The starting design was an 87-residue helical minibinder, modelled against a putative endonuclease from Nocardia with its fourth helix at the centre of the interface.

Target sequence: MGRRQWIPCTYIMADRPQGMLYVGATRNLVGRIWQHKNNVVPSYTRRHGIHTLVWYEAHATLENALLRERRLKGYSRPRKIALIEASNPDWDDLYRSLL

Starting binder sequence: SEYQEKVDKYIAQAKKIYEYAKNSPDPNPKVLEPIELFIKQLEEIKKDPELYEKFKDELEEQIDPSAPPDEQVENLIGLAVVIAAHQ

Predicted complex (target, then binder):
Amino acid sequence: MGRRQWIPCTYIMADRPQGMLYVGATRNLVGRIWQHKNNVVPSYTRRHGIHTLVWYEAHATLENALLRERRLKGYSRPRKIALIEASNPDWDDLYRSLL
Amino acid sequence: SEYQEKVDKYIAQAKKIYEYAKNSPDPNPKVLEPIELFIKQLEEIKKDPELYEKFKDELEEQIDPSAPPDEQVENLIGLAVVIAAHQ
């Protein structure tokens, strides 16, 4: 059973490869991404159909995940894309690997 | 048994969080349905010692009555999804 879903994470979602991006942070990646995929989160992802988990990063504390989230939100779009493609060049949905 | 008493406590807590979500100003079936599924999963786990052994660490770790209720909702959704994926 993957342990990353149970620790604080910073994450990026996309609607398609090199598409619209959303950056977030959570204590529970599996639960949060499920909510995004089911349009439960009243947010940008719901309005724009952003449902694919394309990148995440585990952190020891939620505070660290939130700091990373703030820094990533300041990245340019090309820099975010480069970050995603470094670990996930095919823009695969990483959600199933968490289960 | 001792583990069955723990599972009964988890069921009681999950039911409290279900009622919290149901009584919110804007109740959402997409939130309520996975919590309801989780309660049913716990009832199955109560009857099956091998299933309990498989998930006991996650149950103890993720069911935290001291956490804010919205965080508990998210944790129960996560548990429901993970347990369903292994069945």
């Amino acid at each position: 059973m993957g342990r990353r879903q149970w620790i604080p994470c910073t994450y990026i979602m996309a609607d398609r490869p090199q598409g619209m991006l959303y950056v977030g942070a959570t204590r529970n990646l599996v639960g949060r991404i499920w909510q995004h995929k089911n349009n439960v989160v009243p947010s940008y992802t719901r309005r724009h159909g952003i449902h694919t988990l394309v990148w995440y990063e585990a952190h020891a504390t939620l505070e660290n995940a939130l700091l990373r989230e703030r820094r990533l939100k300041g990245y340019s779009r090309p820099r975010k894309i480069a970050l995603i493609e470094a670990s996930n060049p095919d823009w695969d949905d990483l959600y199933r690997s968490l289960l | 048994s001792e583990y069955q008493e723990k599972v009964d406590k988890y069921i009681a807590q999950a039911k409290k969080i279900y009622e919290y979500a149901k009584n919110s100003p804007d109740p959402n079936p997409k939130v309520l349905e996975p919590i309801e599924l989780f309660i049913k999963q716990l009832e199955e786990i109560k009857k099956d010692p091998e299933l309990y052994e498989k998930f006991k660490d996650e149950l103890e770790e993720q069911i935290d009555p001291s956490a804010p209720p919205d965080e508990q909702v998210e944790n129960l959704i996560g548990l429901a999804v993970v347990i369903a994926a292994h069945q």

On helix 4, binder E74 formed a salt bridge with target R32, hydrogen-bonded to T26, N28 and Q35, and lay against G31. Nearby, binder E71 paired with target R27, and binder N75 hydrogen-bonded to target N28. Further along, binder I77, L79, V81, V82, A85 and H86 covered a largely nonpolar surface including target M1, W6, V30, W34 and L99. Helix 2 flanked this strip at target W34, N38 and V40, and helix 3 at target M1 and W6. All structures and outcomes here were computed, and nothing was measured.

The first variant, I77H, ranked far worse than the starting design. The isoleucine had rested against target W34 and Q35, and with histidine the model could not place the binder reliably. A polar ring was probably a poor substitute for the compact, branched shape of isoleucine beside the tryptophan.

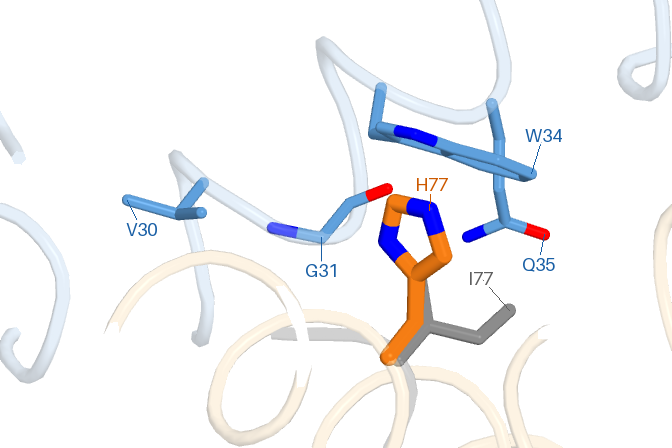
I77H laid onto the earlier design's pose, with the old side chain in gray, the new one in orange and target V30, G31, W34 and Q35 in blue. In every panel, a dashed line is a polar contact in that particular model; the text follows the consensus of the predictions, so the two can differ.

E71G/L79V, both on helix 4, left predicted binding about unchanged and was not kept. Glycine gave up the salt bridge to target R27, and the shorter valine only grazed target W6. Elsewhere, binder Q62 gained a hydrogen bond to target N28, while binder V82 lost touch with target V30. Neither original side chain appeared essential, although the new bond may have offset the losses.

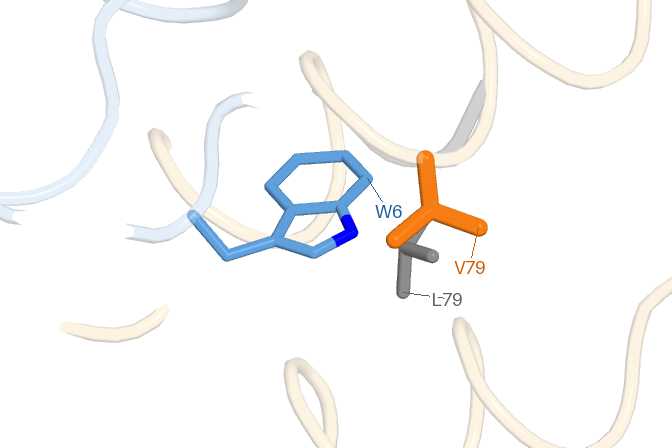
L79V beside target W6.

L79W/H86L was predicted to bind far worse. In the parent, the best design so far, L79 lay against target W6 and H86 against target M1; the variant had no dependable pose. A tryptophan might have crowded W6, but its effect could not be separated from that of replacing the histidine.

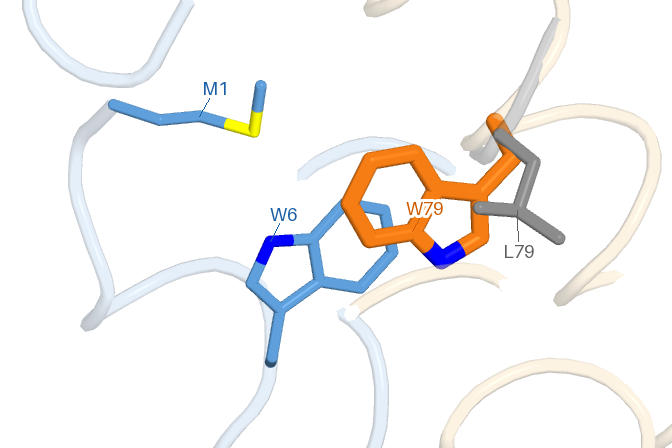
L79W laid onto the earlier design's pose, with target M1 and W6.

Q13E/D48N ranked better and became the parent. Binder position 13, on helix 1, and position 48, in a loop, had no lasting contact with the target before or after. The pair moved a negative charge from one site to another, and the contacts did not explain the gain.

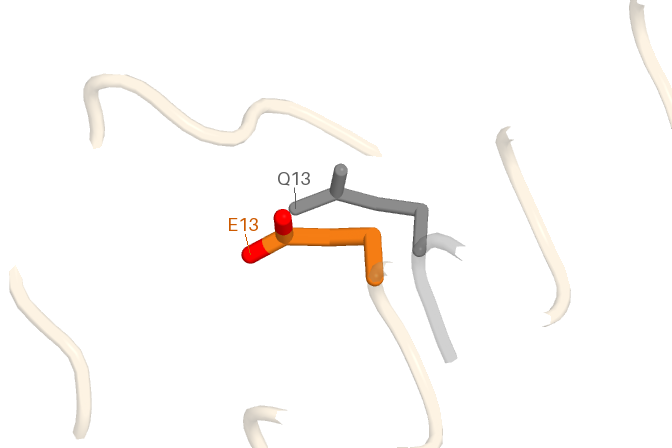
Q13E, with no target residue close enough to be drawn.

With E71R, predicted binding was reduced. The glutamate's salt bridge to target R27 gave way to a positive charge close to that same arginine. Since glycine had been tolerated here alongside L79V, repulsion was a likelier cause than the missing bridge alone.

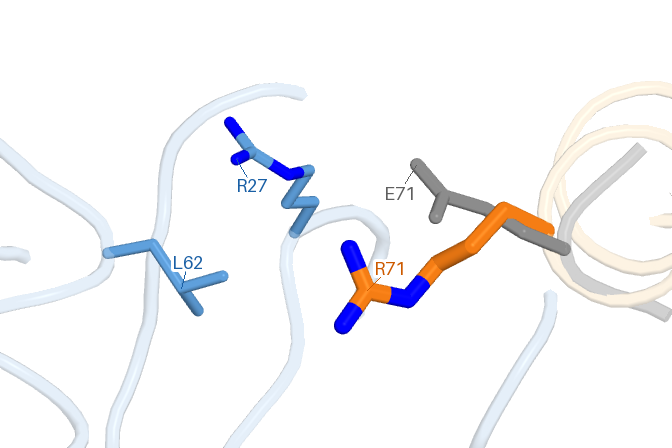
E71R with target R27 and L62.

E74Q/V81I was inferior to the parent by the score. It altered both halves of the helix 4 interface: E74 had held the salt bridge to target R32 and hydrogen bonds to T26 and Q35, while V81 had sat among target V30, W34 and L99. The variant's placement was uncertain, so its new contacts could not be read. Glutamine removed a charge and isoleucine added a carbon, and this pair alone could not show which mattered.

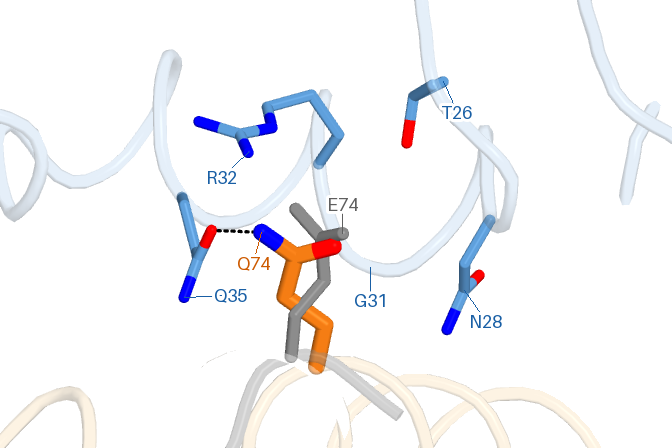
E74Q with target T26, N28, G31, R32 and Q35.

E71W/N75Q also ranked worse. It replaced the binder's partners for target R27 and N28, and the resulting complex was too uncertain to read contacts from. Tryptophan added bulk without charge, while glutamine carried the hydrogen-bonding amide one carbon further out. Either could have disturbed this polar end of helix 4.

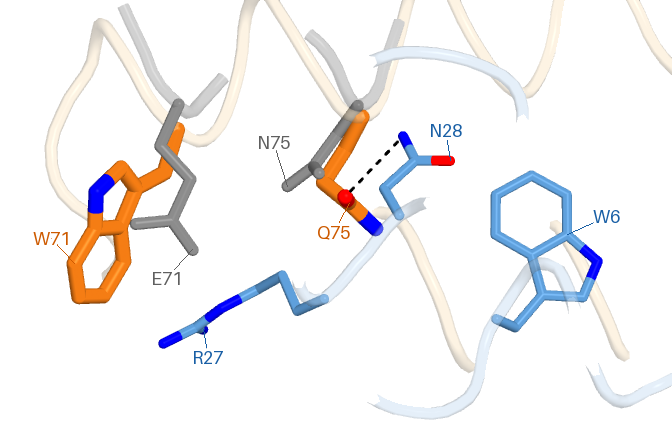
E71W and N75Q with target W6, R27 and N28.

K30M/V81F was far less likely to bind, by the model. Binder K30, on helix 2, had leaned on target N38, and V81 had occupied the nonpolar patch formed by target V30, W34 and L99. No trustworthy pose remained. A rigid phenyl ring may have been hard to fit where valine had sat, though the exchange of lysine for an uncharged methionine could also have contributed.

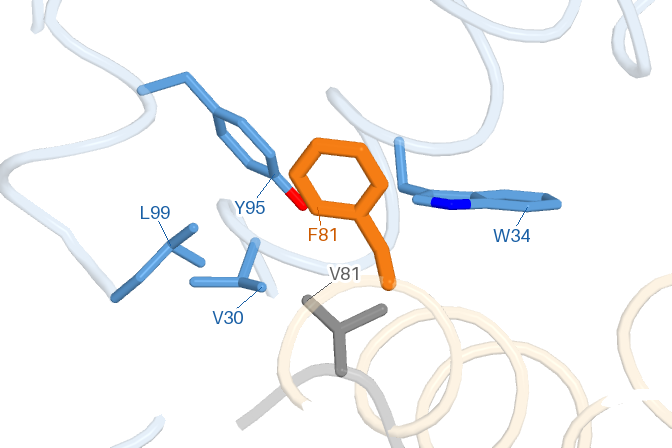
V81F with target V30, W34, Y95 and L99.

E74Q, this time alone, ranked far worse, and the binder had no well-defined position on the target. Glutamine is almost the same size as glutamate and can still form hydrogen bonds, but it cannot make the salt bridge to target R32. That pointed to the charged carboxylate as the important feature. This edit could account for the loss seen with E74Q/V81I, although the contacts did not show why that pair had suffered less.

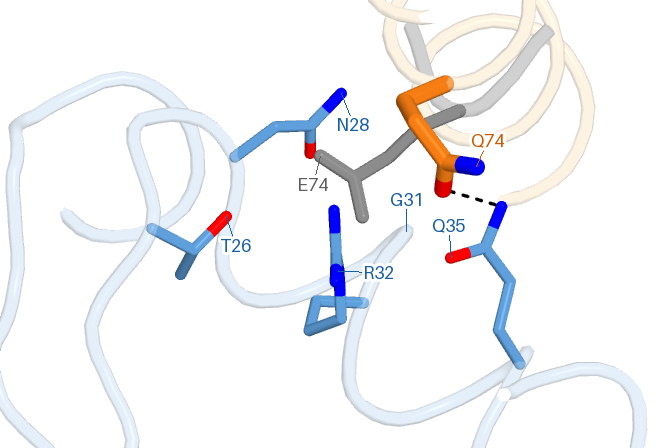
E74Q beside target T26, N28, G31, R32 and Q35.

For Q62M/V81L, predicted binding was greatly reduced. Binder Q62, on helix 3, had touched target W6, and V81 had met target V30, W34 and L99; the model could not settle the variant against either site. Both new side chains were nonpolar, so matching a nonpolar surface in character was evidently not enough. Leucine branches further from the backbone than valine and may have fitted poorly, but the lost amide at position 62 was another possible cause.

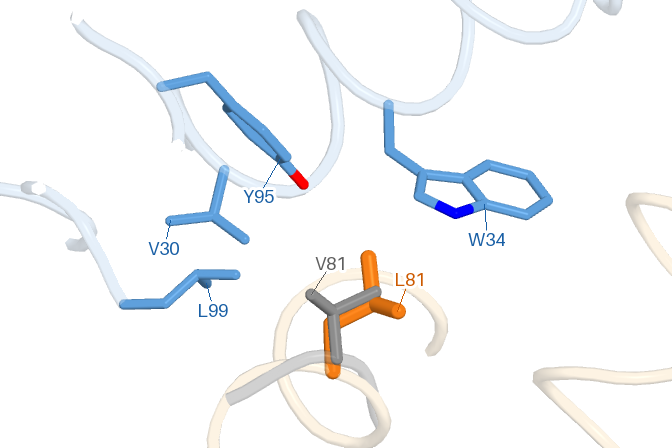
V81L with target V30, W34, Y95 and L99.

I77L was far inferior by the score. The parent's contacts with target W34 and Q35 gave way to a complex that could not be modelled with confidence. Leucine has the same atoms as isoleucine and is similarly hydrophobic, differing in where the chain branches. Together with I77H, this suggested that the site depended on the particular shape of isoleucine.

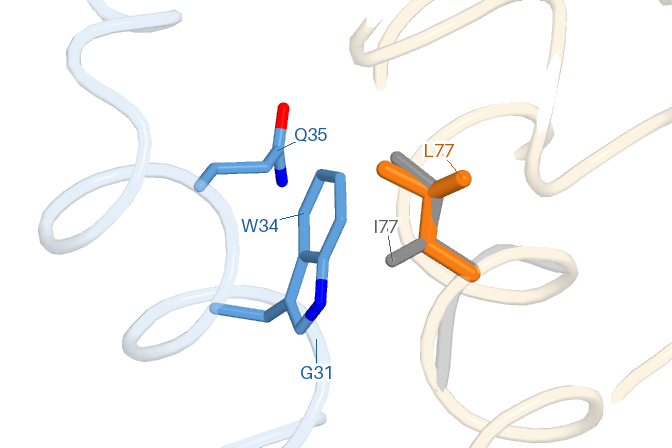
I77L laid onto the earlier design's pose, with target G31, W34 and Q35.

E74W was predicted to bind far worse and gave no reliable pose. An indole ring cannot reproduce the carboxylate's links to target R32, T26 and Q35. The glutamate had also lain directly over target G31, where the absence of a side chain allows a close approach, so bulk may have added to the cost of losing the charge.

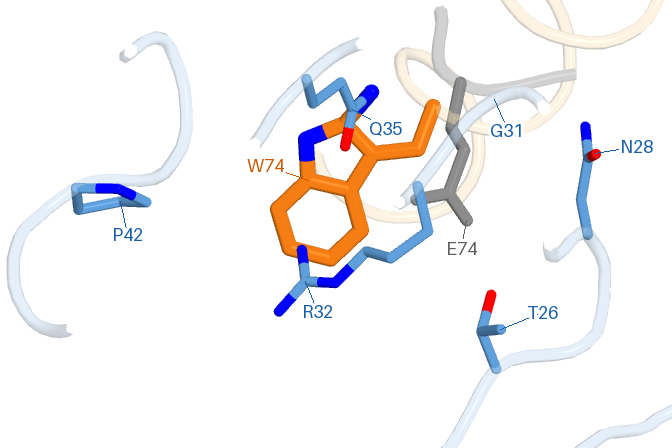
E74W with target T26, N28, G31, R32, Q35 and P42.

I17V/A67L ranked far better and was carried forward on top of Q13E/D48N. Binder position 17, on helix 1, stayed out of steady contact with the target as either residue. In the loop before helix 4, A67 had made no lasting contact, whereas L67 reached target R27. The hydrocarbon stem of an arginine offers a surface for a leucine to lie on, which made this a plausible source of the gain. Neither edit was tested alone, however, and an effect of V17 on the binder's own fold remained possible.

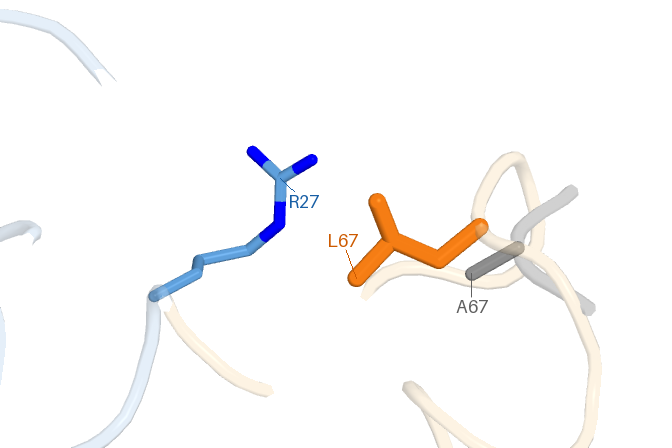
A67L beside target R27.

With P34V, predicted binding improved, and the variant became the parent. Both proline and valine at this helix 2 position rested on target W34, and binder I77 gained a contact with target G31. Proline lacks the backbone amide hydrogen used in helical hydrogen bonds and restricts the chain's geometry. Valine may have eased that constraint while keeping a small nonpolar group on the tryptophan, letting the neighbouring helix 4 sit more closely.

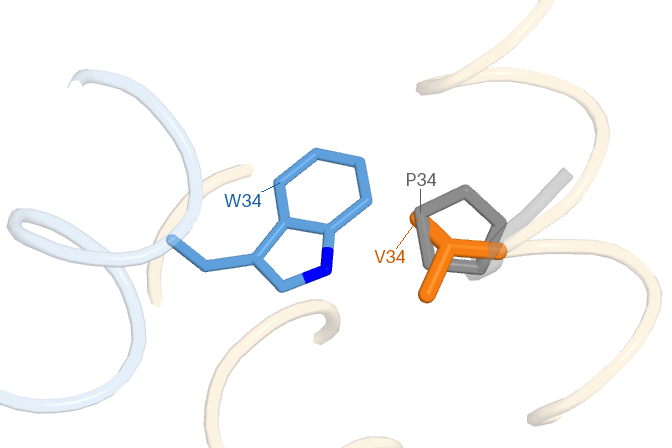
P34V beside target W34.

E33K ranked about level with the parent and was not adopted. Although next to binder V34 on helix 2, this position made no persistent target contact as glutamate or as lysine. The tolerance of a full charge reversal was consistent with a side chain lying outside the interface, in contrast to the same kind of reversal at binder position 71.

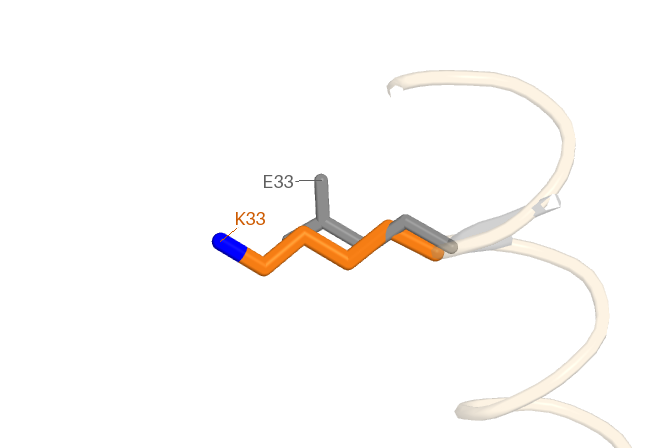
E33K, with no target residue near enough to be shown.

E74F/H86I was much less likely to bind, by the model. It removed the glutamate that engaged target R32, T26 and Q35 along with the histidine that touched target M1, and the binder's placement became unreliable. Every earlier replacement of E74 had done harm, so the uncharged phenylalanine was the likelier cause, although the share of H86I was unknown.

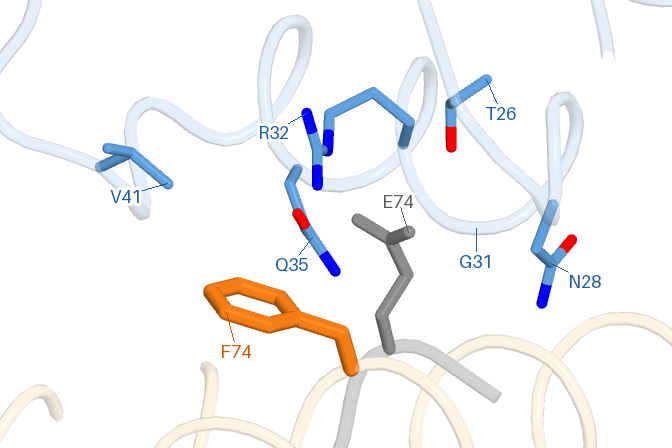
E74F with target T26, N28, G31, R32, Q35 and V41.

V81M/H86Y left predicted binding essentially unchanged, and the parent was retained. Methionine kept the contacts with target V30 and W34 but not L99, and tyrosine lost the contact with target M1. On helix 2, binder K30 and V31 both came to touch target W34, and K30 gained a hydrogen bond to target N38. These gains may have balanced the losses. Position 81 could evidently hold something longer than valine, at least in this pairing, perhaps because methionine is unbranched and flexible.

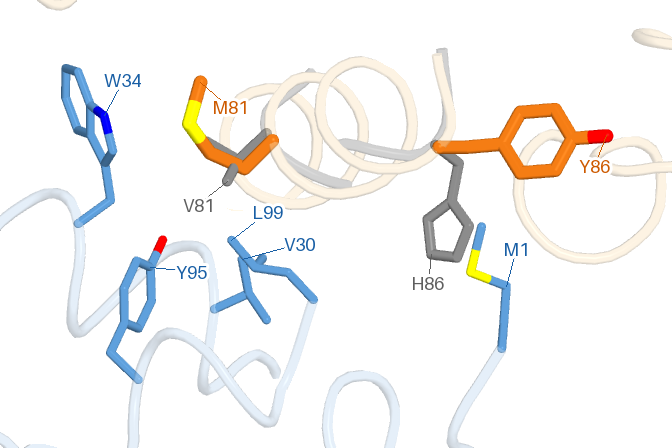
V81M and H86Y with target M1, V30, W34, Y95 and L99.

E58R/L67P was comparable to the parent by the score and was not kept. On helix 3, E58 had lain against target W6, while arginine found no steady partner. Binder L67 no longer held its contact with target R27 in this parent, and proline made none either. Both positions therefore seemed permissive, which cast doubt on the leucine contact as the whole explanation for the gain from I17V/A67L.

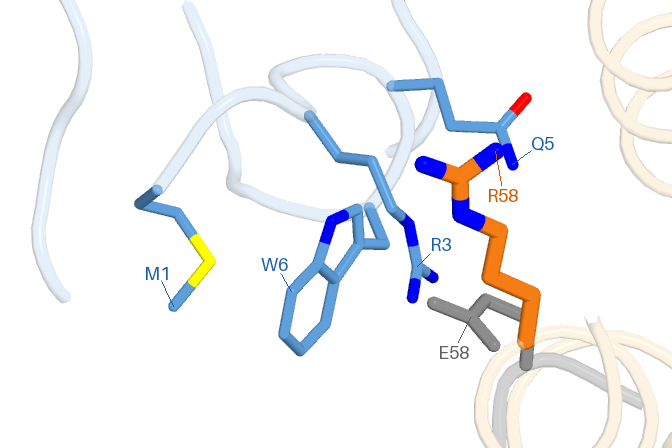
E58R with target M1, R3, Q5 and W6.

V81F, as a single edit, ranked far worse. Valine's fit among target V30, W34 and L99 was replaced by a pose too uncertain to interpret. This showed that phenylalanine could do the damage without K30M. Given that methionine had been accommodated alongside H86Y, the breadth and rigidity of the ring were likelier problems than length alone.

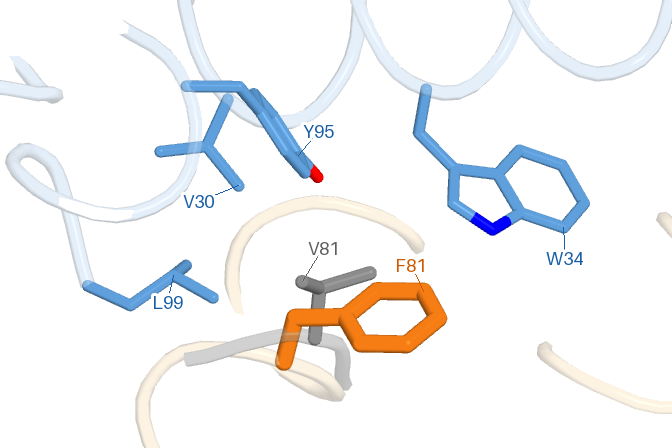
V81F beside target V30, W34, Y95 and L99.

The best design overall was the P34V variant, which carried Q13E/I17V/P34V/D48N/A67L relative to the start. It ranked far better than the starting design, and its interface was predicted with confidence.

Final binder sequence: SEYQEKVDKYIAEAKKVYEYAKNSPDPNPKVLEVIELFIKQLEEIKKNPELYEKFKDELEEQIDPSLPPDEQVENLIGLAVVIAAHQ

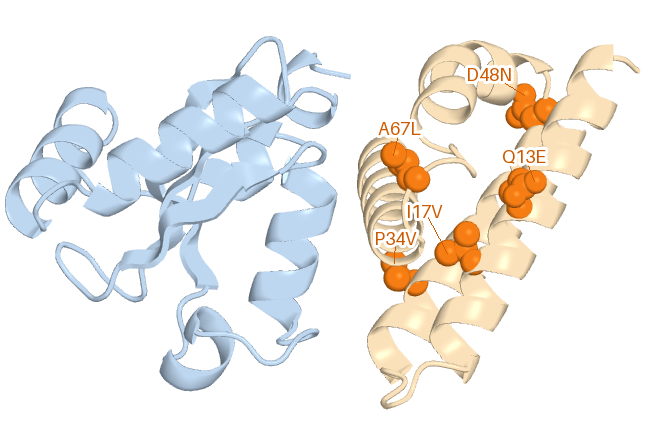
The final complex, with the target in pale blue, the binder in pale orange and the side chains that differ from the start as orange spheres.

For this target, the predictions favored a central helix with a polar end and a closely fitted nonpolar stretch; none of the retained edits altered helix 4. The clearest preferences were glutamate at binder position 74, facing target R32, T26 and Q35, and isoleucine at 77, against target G31, W34 and Q35. Even the close substitutes glutamine at 74 and leucine at 77 were heavily penalized. Binder position 81 suited valine against target V30, W34 and L99, with methionine tolerated in one pair. Aromatic rings at these three positions were best avoided, as was a positive charge at binder position 71 beside target R27.

Around that core, the predictions preferred valine to proline at binder position 34, against target W34. Binder positions 33, 58 and 67 accepted the changes tried, while 79 and 86 gave mixed results and were only edited in pairs. The other gains came from Q13E/D48N and I17V/A67L, at or beyond the edge of the interface, and the predictions supported keeping both pairs even though the contacts did not settle why they helped.